# Nanobody variants against ketopantoate hydroxymethyltransferase

Target, ketopantoate hydroxymethyltransferase from Paenibacillus (possibly a single domain): MDQEILNDLALHLNSRITKVVLNGVYEITDFIVKEVTASTVVLNFLIPADDVSLVTLIEVKGDNLRISSKPVNVPITSDNLMLETFDITEVTN

Starting nanobody (VHH): QLQLVESGGGLVQPGGSLRLSCEASGFIYYIYVMGWYRQAPGKQRELVAFITSGGRIHYADSVKGRFTISRDNAKNTVYLQMNSLRPEDTAIYYCATFALLSGDPRDIQQYWGKGTPVTVSS

Computed backbone of the complex, before any changes:
């Protein structure tokens, strides 16, 4: 088990992330935080209440790449700072 | 383990000023974002302002130009200078942070203070 390799994979994943897409249509490309800590990609992004009133789907995407897709039920009554994390772990022993 | 302690709330007349402070203490590995939320009676909690570890700042439209957030990294403290206060600013103000308390990044969470009440009334 080499943490340096897991960190490299997390850095690569972070480099492939370009946007969050809400409800299949609303794109966020300006991340408040987009960092790697150890083997985890940490994303904070702002959902503006003026533009979105209910979030039912959060997708994290890259160029020709869907990274995650999460059904949710989040009413947006004021600007909302969301956290998404991706932790790279070894599946084998 | 992490404690967020707000101070500086109180009663003030419209047009007045208050400065809120929030100190993060306890065992803290890394703080990503510190900020302020508020909740008026009968309303949902709303974001007021935040500042990131890299110094990026955001304000809600309702406070832009009147409130100023700042940070003292050496003290893990965030400040909210509130000027030109209005009755609609009356709320309990909560400090909140996205922080890592241990070396395990899977433990990144949002932590909340107990709140400090601010009343703006003529």
């Amino acid at each position: 088990m080499d943490q340096e390799i897991l960190n490299d994979l997390a850095l690569h994943l972070n480099s492939r992330i370009t946007k969050v897409v809400l409800n299949g249509v609303y794109e966020i490309t300006d991340f408040i935080v987009k960092e790697v800590t150890a083997s985890t990609v940490v994303l904070n992004f702002l959902i503006p209440a003026d533009d979105v009133s209910l979030v039912t789907l959060i997708e994290v995407k890259g160029d020709n790449l869907r990274i995650s897709s999460k059904p949710v039920n989040v009413p947006i009554t004021s600007d909302n700072l969301m956290l998404e994390t991706f932790d790279i772990t070894e599946v084998t022993n | 383990q992490l404690q967020l302690v707000e101070s500086g709330g109180g009663l003030v007349q419209p047009g007045g000023s208050l400065r809120l402070s929030c100190e993060a203490s306890g065992f803290i590995y890394y703080i990503y974002v510190m900020g302020w939320y508020r909740q008026a009676p009968g309303k949902q909690r709303e974001l007021v302002a935040f500042i990131t570890s890299g110094g990026r700042i955001h304000y809600a439209d309702s406070v832009k130009g009147r409130f100023t957030i700042s940070r003292d990294n050496a003290k893990n403290t965030v400040y909210l200078q509130m000027n030109s206060l209005r009755p609609e600013d009356t709320a309990i103000y909560y400090c909140a942070t996205f922080a890592l308390l241990s070396g395990d990044p899977r433990d990144i969470q949002q932590y909340w203070g107990k709140g400090t009440p601010v009343t703006v009334s003529s």

The site spans several target strands and adjoining loops. Its hydrophobic residues, including Ile32, Val42, Leu46, Leu81 and Leu83, lie among polar ones and the acids Asp30, Glu35, Asp50, Asp79 and Asp87. The binder meets it with all three CDR loops and part of the framework. Numbering is sequential along each chain and follows no antibody scheme. All structures and binding effects here come from computation, not measurement.

## CDR2 and CDR1

Step 1 swaps binder Arg56 to Tyr in CDR2, and the variant ranks far lower than the start. Arg56 forms a salt bridge with target Asp30, hydrogen-bonds to the Phe31 backbone and rests against Ile32. The variant has no reliable modelled pose, but a rigid ring may fit this spot less easily than a flexible chain.

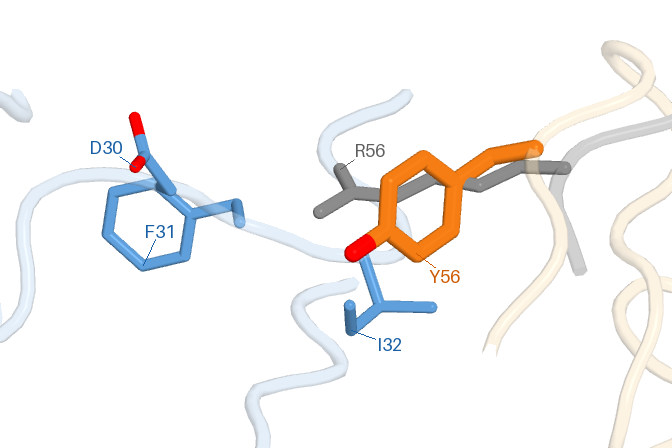
Binder Arg56 to Tyr, with the old side chain in gray, the new one in orange and target Asp30, Phe31 and Ile32 in blue. The close-ups each come from a single predicted structure, whose polar contacts are dashed; the description keeps to bonds found in a majority of the models.

In step 2, Thr52 to Ile in CDR2 has a strongly negative predicted effect. Thr52 only grazes target Ile32 and Val33, and the variant cannot be placed with confidence. Added bulk or the loss of the hydroxyl could be responsible.

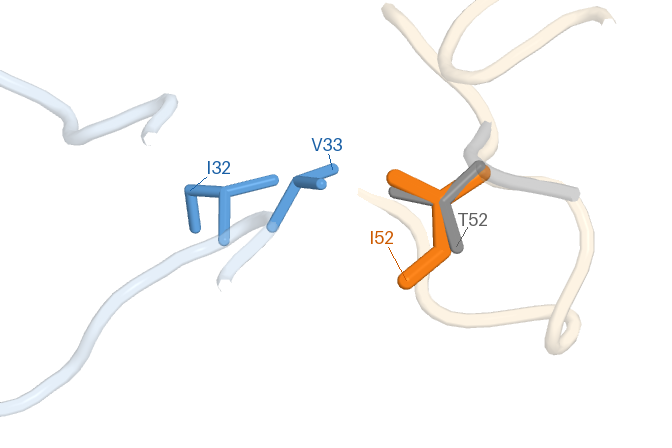
Binder Thr52 to Ile, beside target Ile32 and Val33.

Step 3 pairs Tyr32 to Arg in CDR1 with Arg56 to Gln, making binding far less likely, by the model. Binder Tyr32 hydrogen-bonds to target Thr37 and lies against Val42, so this step alters two contact points at once. No dependable pose results, and neither swap can be singled out.

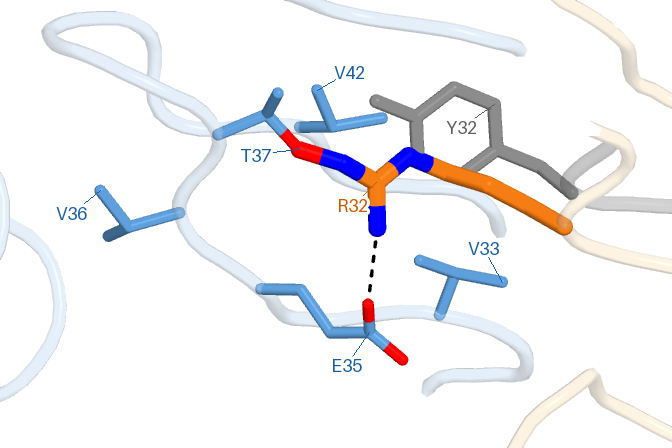
Binder Tyr32 to Arg, among target Val33, Glu35, Val36, Thr37 and Val42.

Step 4, His58 to Tyr in CDR2, ranks higher and becomes the best design so far. Both residues contact target Leu46 and hydrogen-bond to Asp79, but tyrosine also lies against Asp79. The larger ring probably fills the space better while retaining a donor for the acid.

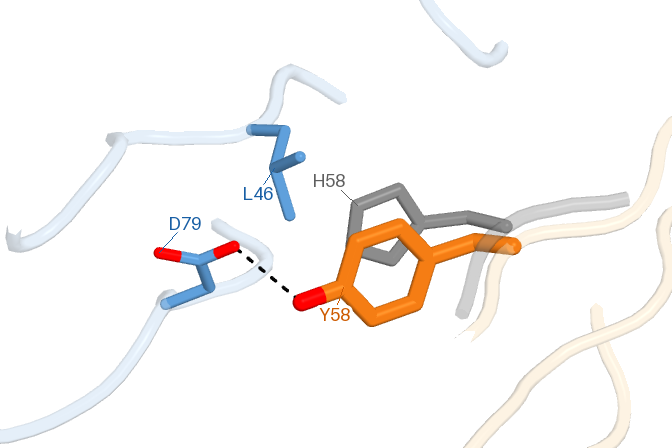
Binder His58 to Tyr, with target Leu46 and Asp79.

Tyr30 to Arg in CDR1, step 5, is expected to help and is carried forward with Tyr58. Tyrosine scarcely reaches target Glu35, whereas arginine forms a salt bridge with it. A long, positive side chain appears well suited to this acid.

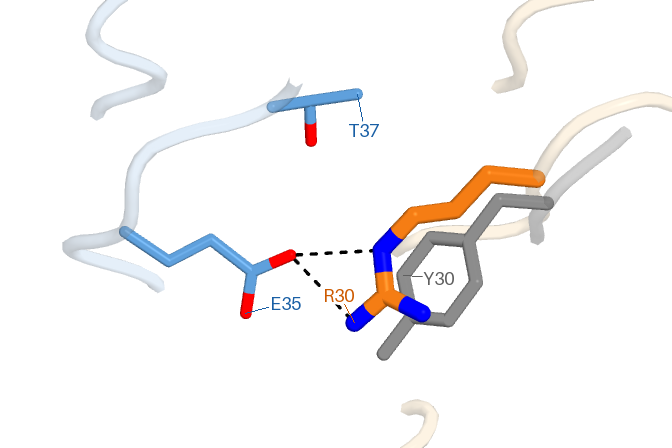
Binder Tyr30 to Arg, near target Glu35 and Thr37.

## The target strands around Leu81 and Glu35

Step 6 swaps binder Val33 to Tyr in CDR1 and is inferior by the score to the best design so far. The valine lightly touches target Val33, Asn44 and Leu81, while the tyrosine settles against Leu81. Binder Arg106 gains a salt bridge with target Asp87, but binder Tyr29 loses contact with target Thr37. The larger ring may shift how CDR1 sits.

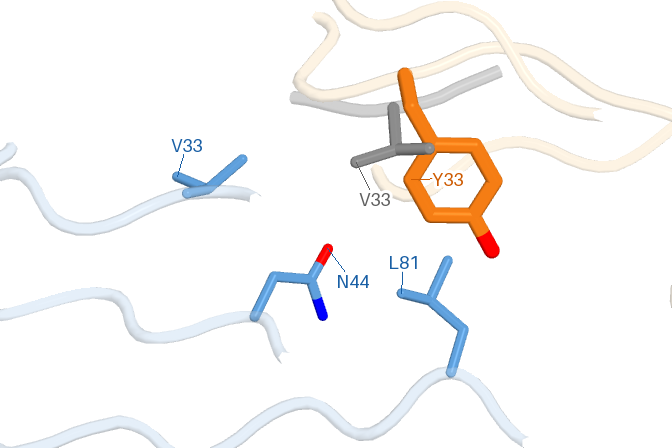
Binder Val33 to Tyr, facing target Val33, Asn44 and Leu81.

Step 7 combines Arg56 to Phe with Phe98 to Arg in CDR3, and the predicted effect is negative. Phe56 touches target Ile32 but lacks arginine's bonds to Asp30 and Phe31. Phe98 lies against target Asn44, Leu81 and Leu83; Arg98 still touches Leu81 and hydrogen-bonds to Asn44 and the Leu81 and Met82 backbone, but loses Leu83. The new bonds apparently fail to offset the losses, although each swap's share is unknown.

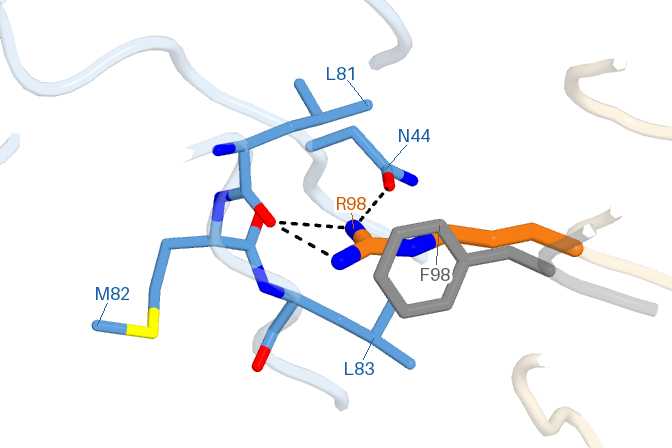
Binder Phe98 to Arg, with target Asn44, Leu81, Met82 and Leu83.

In step 8, Arg30 to Lys with Tyr32 to Asp ranks far lower. Beforehand, Arg30 pairs with target Glu35, and Tyr32 covers target Val33, Glu35 and Val42 while bonding to Thr37. The variant has no reliable pose. Lysine retains the charge, whereas aspartate removes the ring and could repel Glu35, making it the likelier, though unproven, cause.

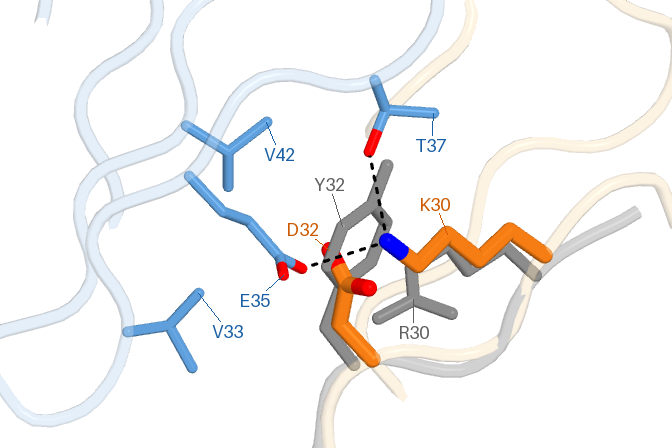
Binder Tyr32 to Asp and Arg30 to Lys, with target Val33, Glu35, Thr37 and Val42.

Step 9, Arg30 to Ala, is expected to hurt. The salt bridge with target Glu35 disappears, and alanine makes no lasting contact. A new contact between binder Ile108 and target Thr85 does not appear to compensate.

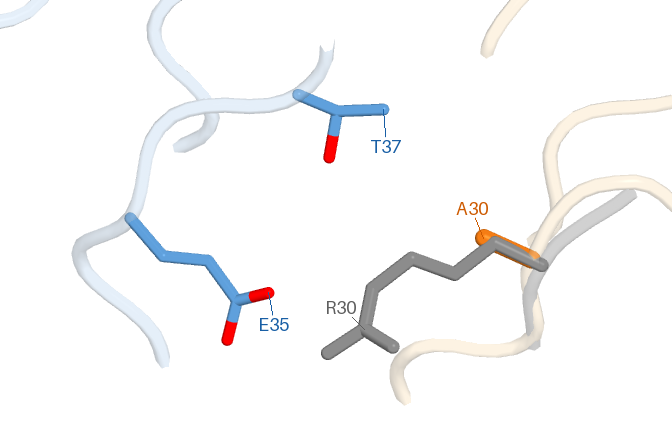
Binder Arg30 to Ala, near target Glu35 and Thr37.

Step 10 swaps binder Val33 to Leu and Phe98 to Tyr, with a roughly neutral predicted effect, and neither is kept. Leu33 reaches target Leu81, while Tyr98 preserves the ring's contacts and adds a hydrogen bond to the Leu81 backbone. Binder Arg106 gains contacts with target Asp87 and Thr89 as binder Pro105 loses target Thr40. Extra contacts thus need not raise a design's rank.

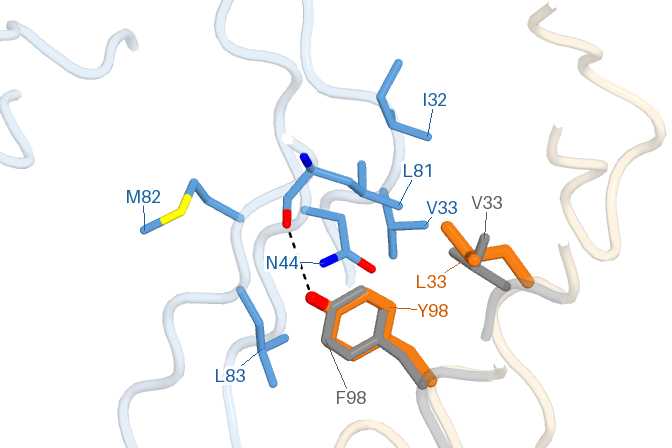
Binder Phe98 to Tyr and Val33 to Leu, among target Ile32, Val33, Asn44, Leu81, Met82 and Leu83.

In step 11, Arg30 to Tyr with Phe98 to Leu ranks about level with the best design so far, which stays in place. Tyr30 only brushes target Glu35, and Leu98 retains target Asn44 and Leu83 but not Leu81. The contacts do not explain why losing the salt bridge costs nothing overall; leucine might compensate, but it is not tested alone.

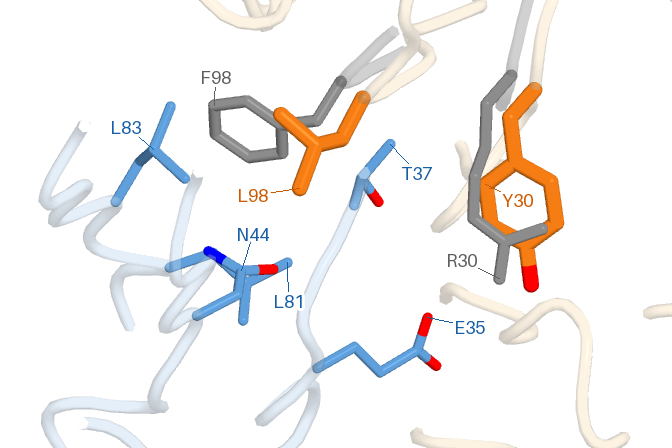
Binder Phe98 to Leu and Arg30 to Tyr, with target Glu35, Thr37, Asn44, Leu81 and Leu83.

## The target surface around Ile32 and Thr37

Step 12, Phe50 to Val with Thr52 to Ser in CDR2, is superior by the score, and both swaps are carried forward. Phe50 spans target Ile32 and Leu81, while Val50 keeps only Leu81. Ser52 lies against target Ile32 and hydrogen-bonds to its backbone, where threonine made only slight contact. Binder Arg56 and Pro105 gain contacts with target Ile32 and Thr37, respectively. Smaller side chains may let CDR2 sit closer, though the credit belongs to the pair.

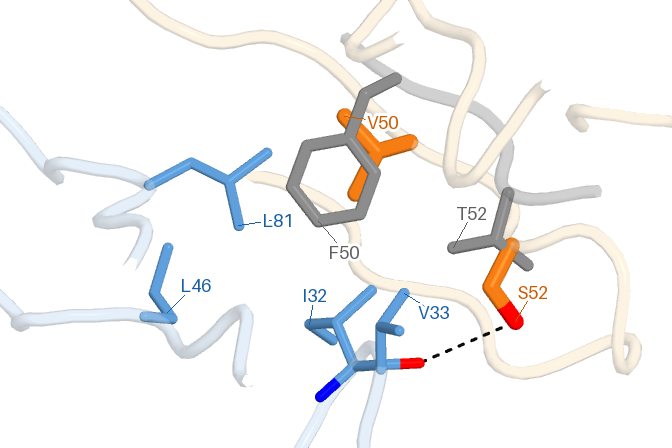
Binder Phe50 to Val and Thr52 to Ser, with target Ile32, Val33, Leu46 and Leu81.

With Tyr32 to His and, in CDR3, Ile108 to Phe, step 13 is far less likely to bind, by the model. His32 keeps most of tyrosine's contacts and adds a hydrogen bond to target Glu35, but loses target Val33. Phe108 retains target Val42 and loses Leu83, while binder Pro105 leaves target Thr37. Poorer hydrophobic fit at either swapped position could account for the drop.

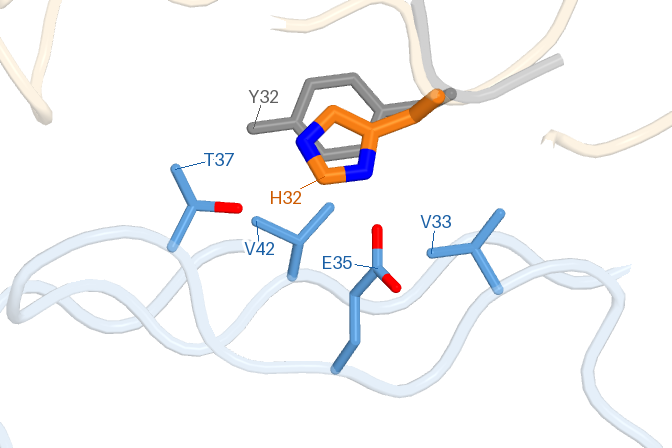
Binder Tyr32 to His, among target Val33, Glu35, Thr37 and Val42.

Step 14, Arg56 to Lys, is expected to make little difference and is not kept. In the best design so far, Arg56 contacts only target Ile32. Lysine retains that contact and adds a salt bridge with Asp30, suggesting that this charge pair contributes little here.

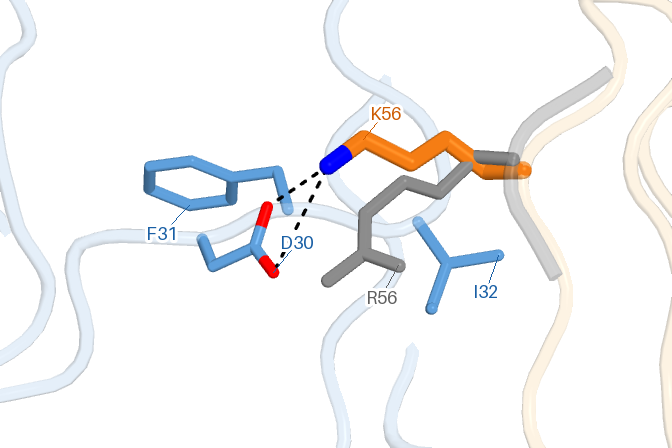
Binder Arg56 to Lys, beside target Asp30, Phe31 and Ile32.

Step 15 swaps Phe98 to Ser and Pro105 to Gln in CDR3, and it ranks lower. Ser98 gives up the ring's contacts with target Leu81 and Leu83 and hardly reaches Asn44. Gln105 finds no steady partner, whereas proline rests on target Thr37 and Thr40. Lost nonpolar contact at one or both positions is the probable cause.

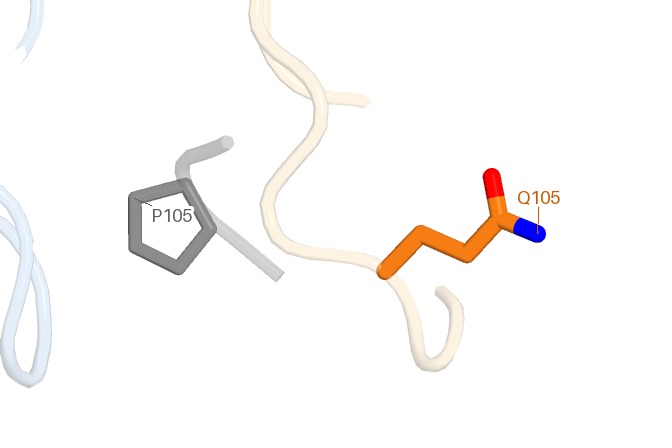
Binder Pro105 to Gln, with the old binder overlaid on the new pose and no target residue close enough to draw.

In step 16, Arg30 to Tyr with Arg56 to Val is comparable by the score and is not adopted. Tyr30 replaces the salt bridge to target Glu35 with a hydrogen bond; binder Ser53 also bonds to that acid, while binder Tyr32 loses contact with it. Val56 maintains the contact with target Ile32. The new hydrogen bonds may stand in for the charge pair.

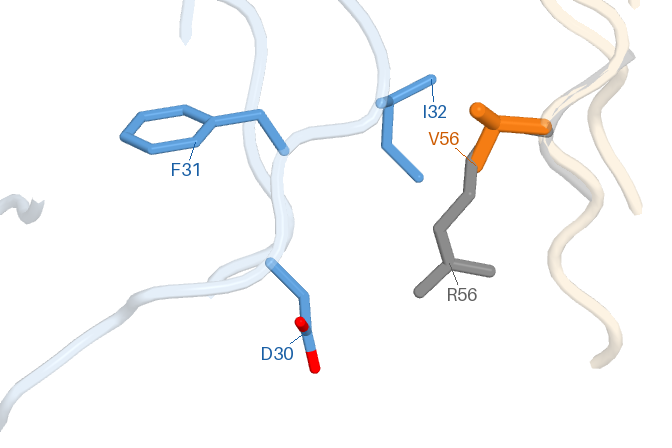
Binder Arg56 to Val, near target Asp30, Phe31 and Ile32.

Step 17 applies Arg56 to Tyr to the best design so far, and the predicted effect is negative. Both side chains lie against target Ile32, so the contacts offer no explanation. Together with step 1, the result suggests that an aromatic ring is poorly accommodated here.

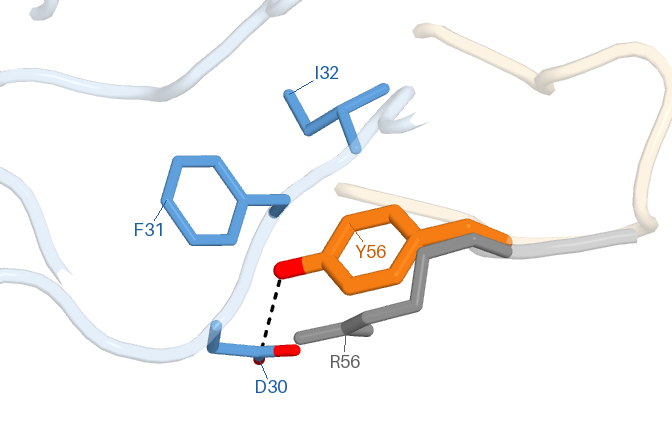
Binder Arg56 to Tyr, with target Asp30, Phe31 and Ile32.

## The whole interface

The best design overall comes from step 12 and carries Tyr30 to Arg, Phe50 to Val, Thr52 to Ser and His58 to Tyr. It ranks far higher than the start, and its interface is predicted with confidence.

Final nanobody: QLQLVESGGGLVQPGGSLRLSCEASGFIYRIYVMGWYRQAPGKQRELVAVISSGGRIYYADSVKGRFTISRDNAKNTVYLQMNSLRPEDTAIYYCATFALLSGDPRDIQQYWGKGTPVTVSS

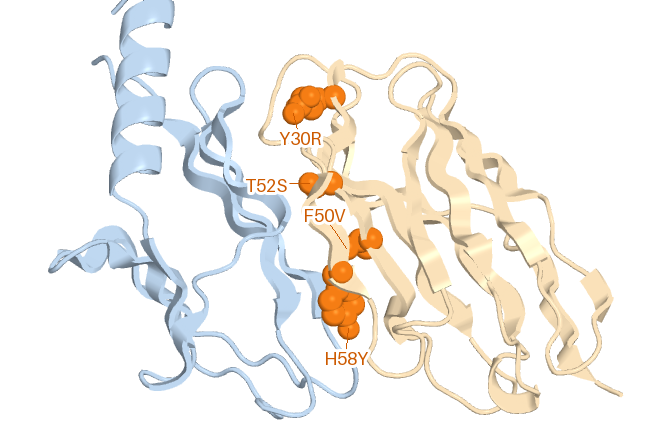
The final complex, with the target in pale blue, the binder in pale orange and side chains that differ from the start as orange spheres.

The predictions favor a binder that covers the target's hydrophobic strands and offers polar partners to nearby acids. In CDR1, that means tyrosine at 32 and a residue at 30 that engages target Glu35, with arginine the best supported. In CDR2, they favor Tyr58 against target Leu46 and Asp79, along with the compact pair Val50 and Ser52. Position 56 suits a nonaromatic side chain against target Ile32 and does not appear to require a charge.

In CDR3, the predictions favor a sizeable hydrophobic residue at 98, with Phe retained and Tyr or Leu tolerated in paired swaps. Binder Pro105 and Ile108 extend the nonpolar contact, though neither is tested alone. Binder Gln44 and Arg106, never varied, bond to target Thr77 and Asp87, respectively. The swaps to avoid are tyrosine at binder 33 or 56 and isoleucine at 52. On the less direct evidence of paired swaps, the predictions also disfavor Arg, Asp or His at 32, Arg or Ser at 98, Gln at 105 and Phe at 108.